Scientist: What is the target?

Colleague: A GIY-YIG domain-containing protein from the Microgenomates group, possibly just one domain of it.

Scientist: Here are the sequences, the binder being a nanobody, with each chain numbered sequentially.

Target: MKWYVYILKCKDSSLYTGITTNVNRRINEHNSKKGAKSLLGKLPVKLLYNEVFDNQIKAAKREREIKGWRRERKLELVKRVYPEKVKPLKGR

Starting binder: EVQLVESGGGLVQAGGSLRLFCAASGFTVSDYWIAWLRQAPGKRREWVALINQVGDTYYADSVKDRFTISRDNAKNTVSLQMNSLKPEDTAIYFCARREGVDYPLWGQGTQVTVSS

A model of the two together, with the target as the first chain:
């Protein structure tokens, strides 16, 4: 079973980190007010980033790591997804 | 078996159009971010277009407004409509499944050649 760690941009521009087995369903739940209660004042949310893992333990560890980051650190990760002319660093 | 297969490449004159297709087997394309990348002779592989699980699309500045990525969930395919082609668009085009910041699953690629 695949597990996804994801980063959302909220209406107020704050960042939310979560975990799920189905990204599309979870985003729809959030935006339908059926998801996390902490997001209810910050809808709609937009998917900025996700990572996939083959087990929940690895995904949960990564989620905790990302949640501990400052906003700029999270945005640094999001920006690496869309490098127009910069090759991602191999191995680092 | 998890696989991506590109098709639709060919030779076209500048100003022309092509549509590339990426067929997925062994997984559902709408569960992942799917990208088109390209590699021209002697150059680094570069990102071209991206579609995510919720259907949002993103493009490199060099192809914005000329290329359109789309997804057909019923056929489990992703496509790239390329209009107003330039000789600089000549490359091998790959579709890839994105995982985090990496693209561990790739197709074999399809050659696009734009002649002047």
């Amino acid at each position: 079973m695949k597990w996804y760690v994801y980063i959302l941009k909220c209406k107020d521009s704050s960042l939310y980190t979560g975990i799920t087995t189905n990204v599309n369903r979870r985003i729809n739940e959030h935006n339908s007010k059926k998801g996390a209660k902490s997001l209810l004042g910050k809808l709609p949310v937009k998917l900025l980033y996700n990572e996939v893992f083959d087990n929940q333990i690895k995904a949960a560890k990564r989620e905790r790591e990302i949640k501990g980051w400052r906003r700029e650190r999270k945005l640094e990760l999001v920006k690496r997804v869309y490098p127009e002319k910069v090759k991602p660093l191999k191995g680092r | 078996e998890v696989q991506l297969v590109e098709s639709g490449g060919g030779l076209v004159q500048a100003g022309g159009s092509l549509r590339l297709f990426c067929a997925a087997s062994g997984f559902t394309v709408s569960d992942y971010w799917i990208a088109w990348l390209r590699q021209a002779p002697g150059k680094r592989r570069e990102w071209v277009a991206l579609i995510n699980q919720v259907g949002d699309t993103y493009y490199a500045d060099s192809v914005k407004d000329r290329f359109t990525i789309s997804r057909d969930n019923a056929k489990n395919t992703v496509s790239l409509q390329m209009n107003s082609l330039k000789p600089e668009d000549t490359a091998i085009y790959f579709c890839a499944r994105r995982e985090g910041v990496d693209y561990p699953l790739w197709g074999q690629g399809t050659q696009v050649t734009v002649s002047s």

Which site are we considering?

Colleague: The target's strand residues Tyr4 and Lys46 to Val52, helical residues around Val23 and Val81, and nearby loops. All structures and outcomes here are computed, with each mutation's effect inferred from how a model rates the predicted interface, so real binding is unknown.

Scientist: The starting binder is our baseline. What about alanine in place of its Asp31 and leucine in place of Trp33, both in CDR1?

Colleague: The baseline has no reliable pose, so neither residue has known partners. The pair ranks lower and also fails to settle, leaving no contacts to explain why.

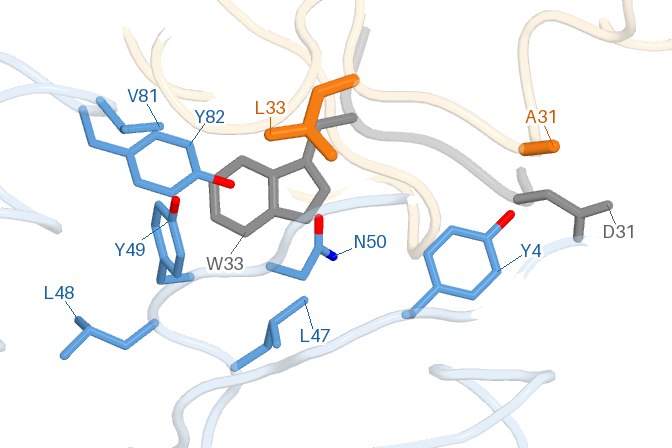
Alanine in place of Asp31 and leucine in place of Trp33 near target Tyr4 and Leu47 to Asn50, with old side chains gray, new ones orange and target residues blue. These views use one predicted model apiece and draw its polar contacts as dashes; the description keeps to bonds found in a majority of the models.

Scientist: And tyrosine in place of Trp33, with isoleucine in place of Val101 in CDR3?

Colleague: That ranks lower. Both mutations are conservative, but the binder's placement stays uncertain.

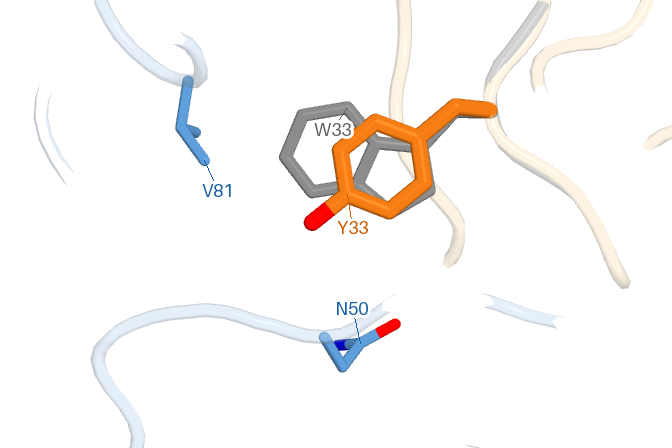
Tyrosine in place of Trp33 near target Asn50 and Val81, with the old binder laid onto the new pose.

Scientist: Suppose we put leucine in place of CDR2's Tyr58 and phenylalanine in place of CDR3's Tyr103.

Colleague: Two hydroxyls and one ring go, and the design ranks lower, still without a dependable pose.

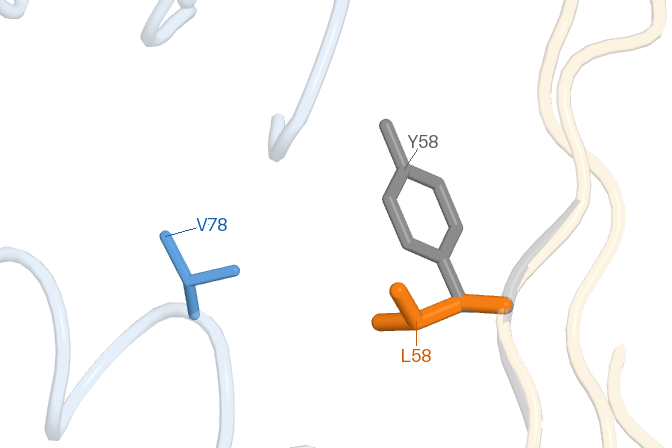
Leucine in place of Tyr58 near target Val78, with the old binder laid onto the new pose.

Scientist: What about serine in place of Trp33, alone?

Colleague: It ranks lower, with the pose unresolved. Serine may offer too little surface to bury.

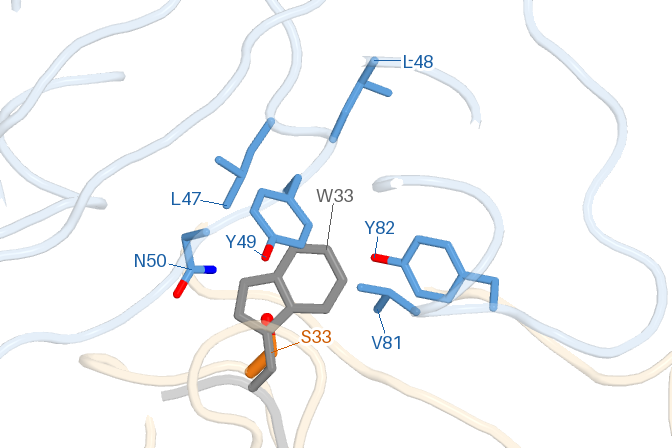
Serine in place of Trp33 near target Leu47 to Asn50 and Val81.

Scientist: How does tyrosine in place of Arg98, in CDR3, fare?

Colleague: It ranks higher and becomes the baseline. A credible pose emerges, with Tyr98 against the target's Tyr49 and Val81. An aromatic ring probably suits that hydrophobic patch better than a flexible, charged side chain.

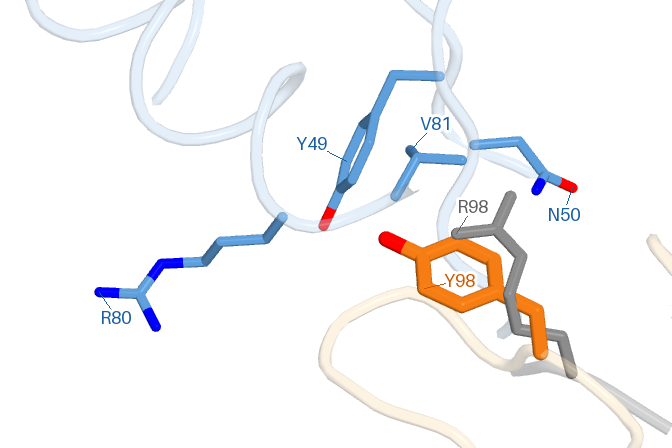
Tyrosine in place of Arg98 near target Tyr49, Arg80 and Val81.

Scientist: Next door, phenylalanine in place of Glu99?

Colleague: Glu99 only grazes the target's Asn50, Glu51 and Val52. The mutant ranks far lower and loses its defined pose. Such light contacts don't explain that, though a bulky ring might disturb the loop.

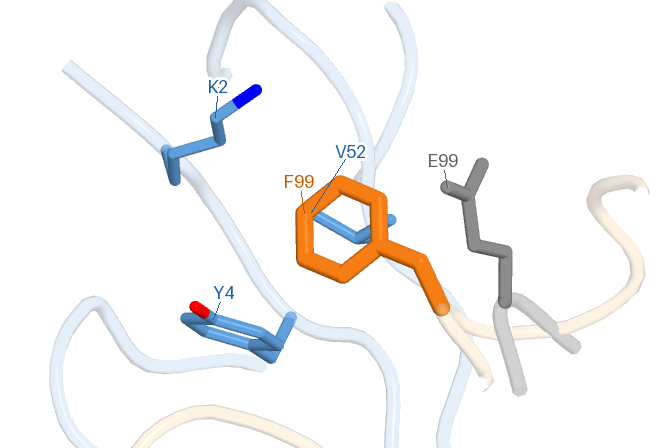
Phenylalanine in place of Glu99 near target Lys2, Tyr4 and Val52.

Scientist: Consider alanine in place of Tyr32, with arginine back in place of Tyr98.

Colleague: CDR1's Tyr32 rests on target Val52, and Tyr98 on target Tyr49 and Val81. This round ranks lower, with no trustworthy pose. Undoing the earlier gain could suffice, so the alanine's share is unclear.

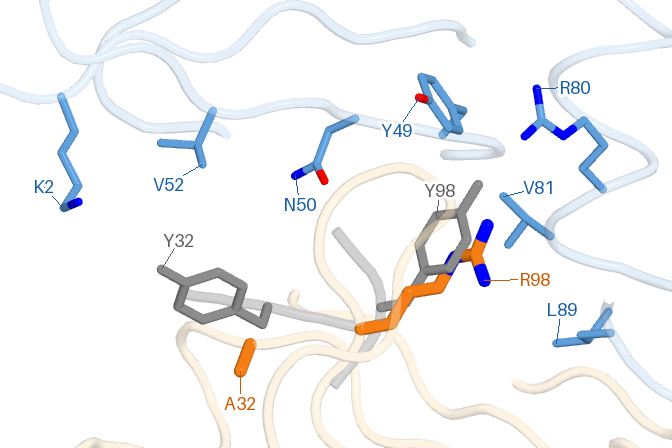
Alanine in place of Tyr32 and arginine in place of Tyr98 near target Tyr49, Val52 and Val81.

Scientist: What happens with serine in place of Gln53, in CDR2?

Colleague: Gln53 lies against target Val23 and hydrogen-bonds to target Asn50. Serine ranks far lower, and the pose becomes uncertain. It is polar, but probably too short to do both jobs.

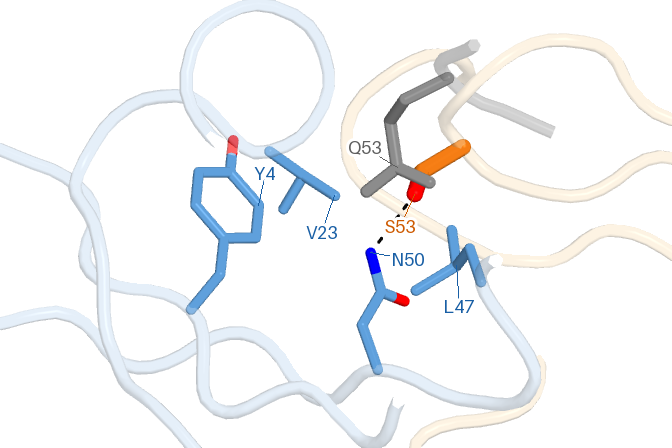
Serine in place of Gln53 near target Val23 and Asn50.

Scientist: And threonine in place of Tyr32, with isoleucine in place of Trp33?

Colleague: Tyr32 touches target Val52, while Trp33 covers the target's Leu47 to Asn50 and Val81. The pair ranks far lower and has no clear placement. Losing two rings may strip away too much packing, though I can't separate their effects.

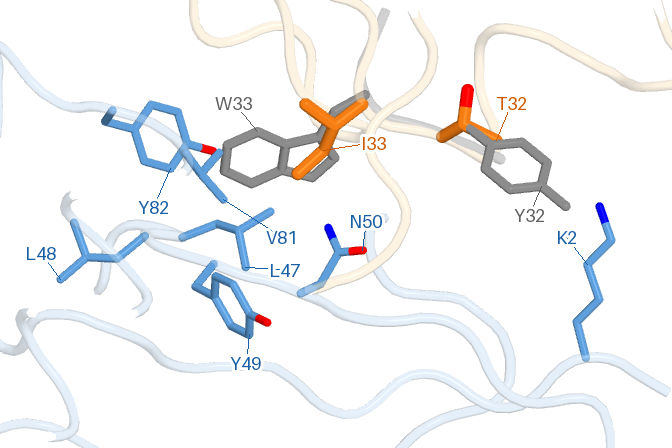
Threonine in place of Tyr32 and isoleucine in place of Trp33 near target Leu47 to Asn50 and Val81.

Scientist: What about just phenylalanine in place of Trp33, over that same patch?

Colleague: It ranks far higher, giving a new baseline. Phe33 keeps the same partners. The binder's Asn52 gains a hydrogen bond to the backbone of target Leu47, while its Tyr58 leaves target Lys46. A smaller, wholly nonpolar ring may let the neighbouring loop seat better.

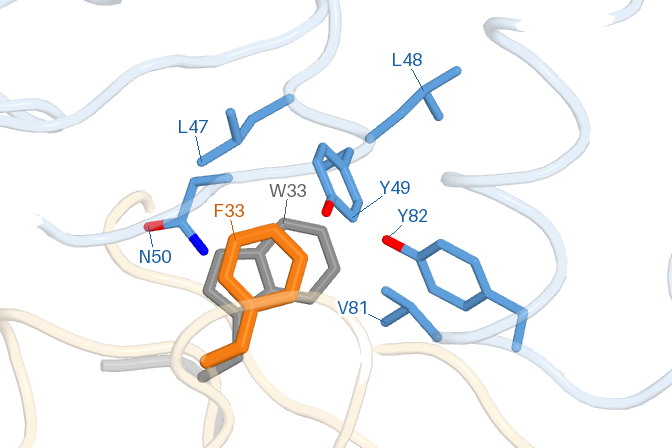
Phenylalanine in place of Trp33 near target Leu47 to Asn50 and Val81.

Scientist: Then isoleucine in place of Tyr32 and tyrosine in place of Gln53?

Colleague: The old residues still meet the target's Val52, and Val23 and Asn50, respectively. The result ranks far lower, without a convincing pose. Lost ring packing at 32 or crowding at 53 could be responsible.

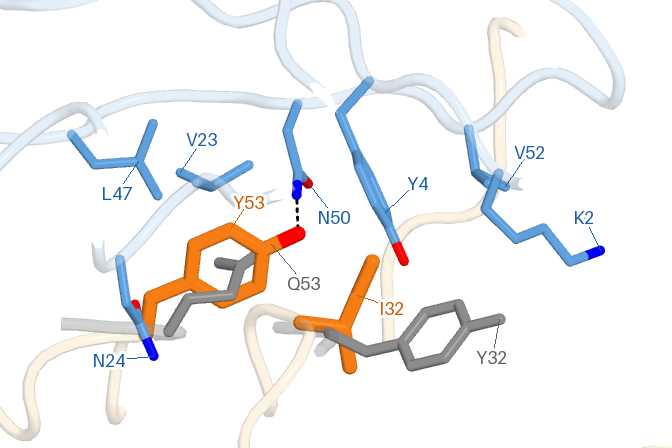
Isoleucine in place of Tyr32 and tyrosine in place of Gln53 near target Val23, Asn50 and Val52.

Scientist: How about phenylalanine in place of Tyr58, with proline in place of Val101?

Colleague: Tyr58 leans on target Tyr82, and Val101 merely brushes target Tyr49, Glu51 and Arg80. Together the mutations rank higher, and both carry forward. Phe58 contacts the target's Lys46, Leu48 and Tyr82, and Pro101's backbone hydrogen-bonds to its Arg80. The binder's Asp56 also reaches target Lys46, and Tyr98 hydrogen-bonds to target Tyr49. Proline may stiffen CDR3 usefully, but either mutation could account for the gain.

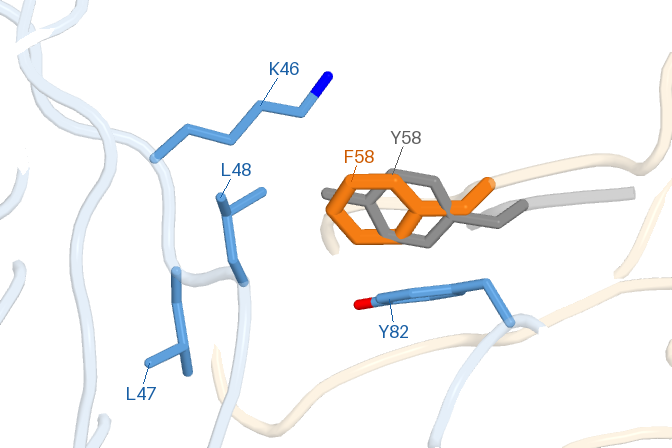
Phenylalanine in place of Tyr58 near target Lys46, Leu48 and Tyr82.

Scientist: Take methionine in place of Phe33 and serine in place of Val54.

Colleague: Phe33 fills its patch, and CDR2's Val54 sits against target Asn24 and Ile27. This design ranks lower. Met33 misses target Leu48 and Val81, and Ser54 hardly reaches the valine's partners. The binder's Tyr98 and Pro101 lose their hydrogen bonds, and Tyr103 slips off target Val81. Thinner packing at either position may loosen the whole interface.

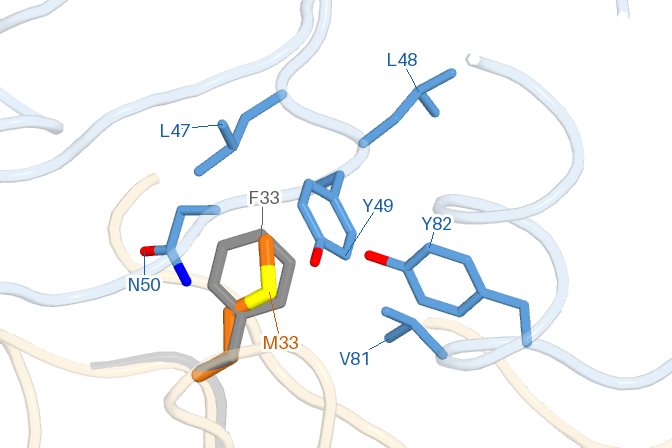
Methionine in place of Phe33 near target Leu47 to Asn50 and Val81.

Scientist: What of glutamine in place of Phe58, with aspartate in place of Glu99?

Colleague: Phe58 touches target Lys46, Leu48 and Tyr82, while Glu99 now packs against target Val52 and forms a backbone-to-backbone hydrogen bond with it. The pair ranks higher and becomes the baseline. Asp99 keeps those interactions, Gln58 retains only Tyr82, and the binder's Asp56 leaves target Lys46. The contacts don't explain the improvement, but a ring at 58 appears dispensable.

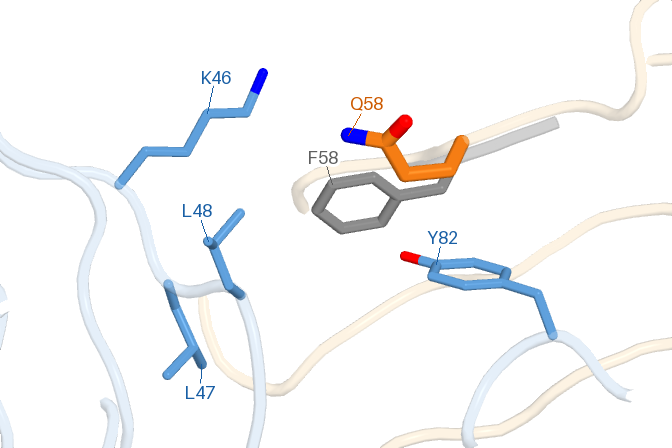
Glutamine in place of Phe58 near target Lys46, Leu48 and Tyr82.

Scientist: Now glutamate in place of Pro101?

Colleague: Pro101 nestles against target Arg80 and hydrogen-bonds to it through the backbone. Glutamate ranks far lower. Despite the opposite charges, it scarcely contacts that arginine, and the bond is gone. Loop shape seems to matter more than charge here.

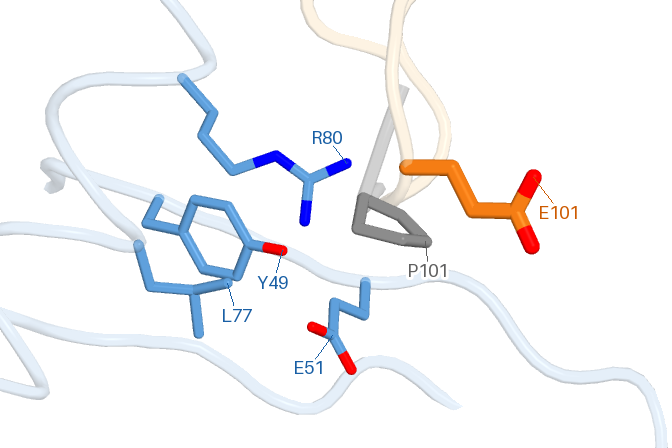
Glutamate in place of Pro101 near target Glu51 and Arg80.

Scientist: And leucine in place of Gln53?

Colleague: Gln53 still links target Val23 and Asn50. With leucine, the design ranks far lower. It touches target Tyr4 and Val23 but cannot hydrogen-bond to Asn50. The binder's Tyr32 picks up target Lys2, yet Asp31 and Asn52 lose their hydrogen bonds and Val54 leaves target Ile27. The glutamine's amide may help position both loops.

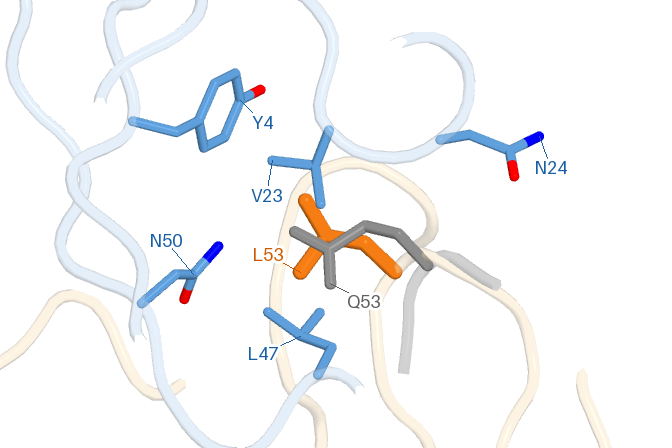
Leucine in place of Gln53 near target Tyr4, Val23 and Asn50.

Scientist: What does valine in place of the binder's Asn52 do?

Colleague: That asparagine contacts target Leu47 and hydrogen-bonds to its backbone. Valine ranks about level, so the baseline stands. It keeps the packing without the bond, which suggests the bond is expendable. Elsewhere, binder Leu50 meets target Val81, Pro101 stops packing against target Arg80, and binder Lys43 nears the like-charged target Lys85. Those shifts may cancel out.

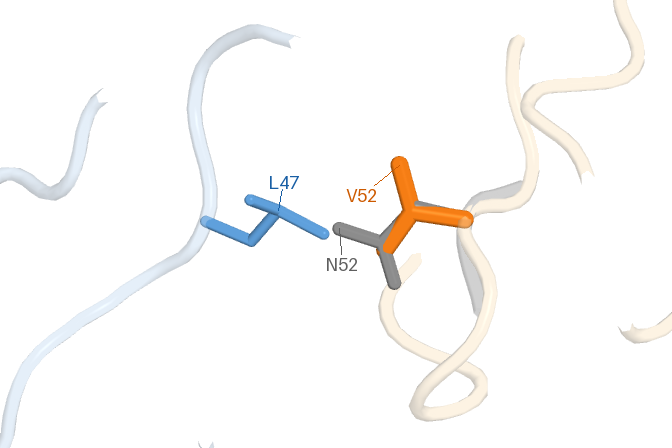
Valine in place of binder Asn52 near target Leu47.

Scientist: Suppose asparagine goes in place of Gln53, and lysine in place of Tyr98.

Colleague: Gln53 has its usual partners, and Tyr98 contacts target Tyr49, Arg80 and Val81, hydrogen-bonding to Tyr49. The combination ranks far lower. Lys98 keeps only Val81. Asn53 touches target Val23 and Leu47, and its backbone bonds to target Asn24, but the Asn50 link is lost. Hydrogen bonds rearrange around binder Asp31, Asp99 and Gly100, and Pro101 loses its own. The shorter amide, the missing ring or both may shift the fit.

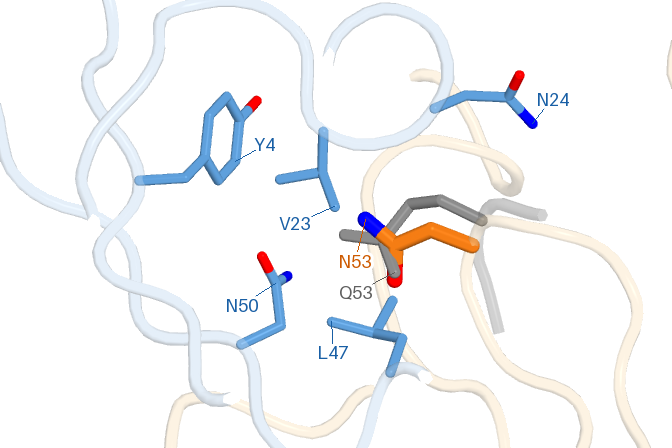
Asparagine in place of Gln53 near target Val23, Asn24, Leu47 and Asn50.

Scientist: And lysine in place of Gln53, alone?

Colleague: Giving up glutamine's contacts with target Val23 and Asn50 for lysine ranks far lower, and no reliable pose remains. Lysine has reach, but its charged tip probably can't substitute for a neutral amide.

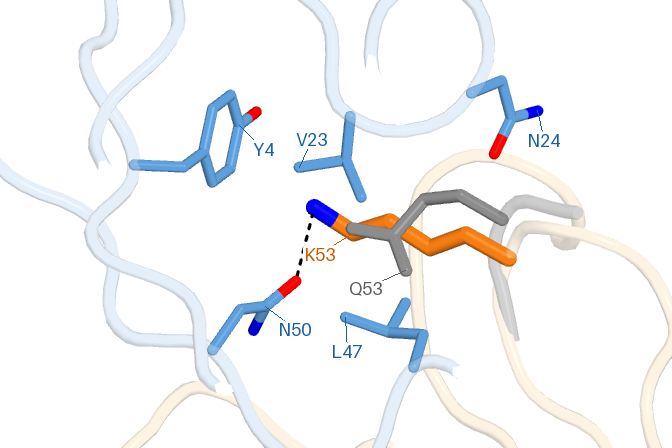
Lysine in place of Gln53 near target Val23 and Asn50.

Scientist: Which design comes out best overall?

Colleague: The one carrying Phe33, Gln58, Tyr98, Asp99 and Pro101. It ranks far higher than the start, with a confidently predicted interface.

Final binder: EVQLVESGGGLVQAGGSLRLFCAASGFTVSDYFIAWLRQAPGKRREWVALINQVGDTQYADSVKDRFTISRDNAKNTVSLQMNSLKPEDTAIYFCARYDGPDYPLWGQGTQVTVSS

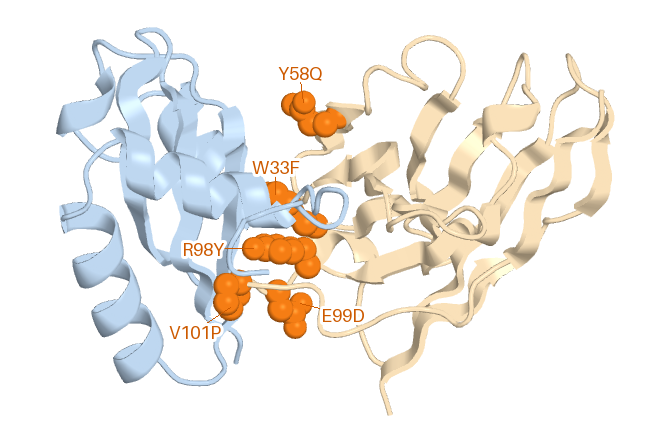
The final complex, target pale blue and binder pale orange, with side chains that differ from the start as orange spheres.

Scientist: So what does this target want from a binder?

Colleague: The predictions favor two rings at the core: phenylalanine at binder position 33, over target Leu47 to Asn50 and Val81, and tyrosine at 98, against target Tyr49, Arg80 and Val81. They favor glutamine at 53, with the length and amide to span target Val23 and Asn50. In CDR3, they favor proline at 101 beside target Arg80 and an acidic residue at 99, whose backbone pairs with target Val52.

The binder's Tyr32 and Val54 seem worth keeping, although neither is changed alone. Its Asp31 bonds to target Tyr4 through the backbone, while Tyr103 and framework residues Arg44 and Trp47 cover the target's Val81 to Val86 stretch. Binder positions 52 and 58 look more tolerant.

The predictions argue against replacing Gln53, putting phenylalanine at 99 or glutamate at 101, and trading the rings at 33 and 98 for small, flexible or charged side chains.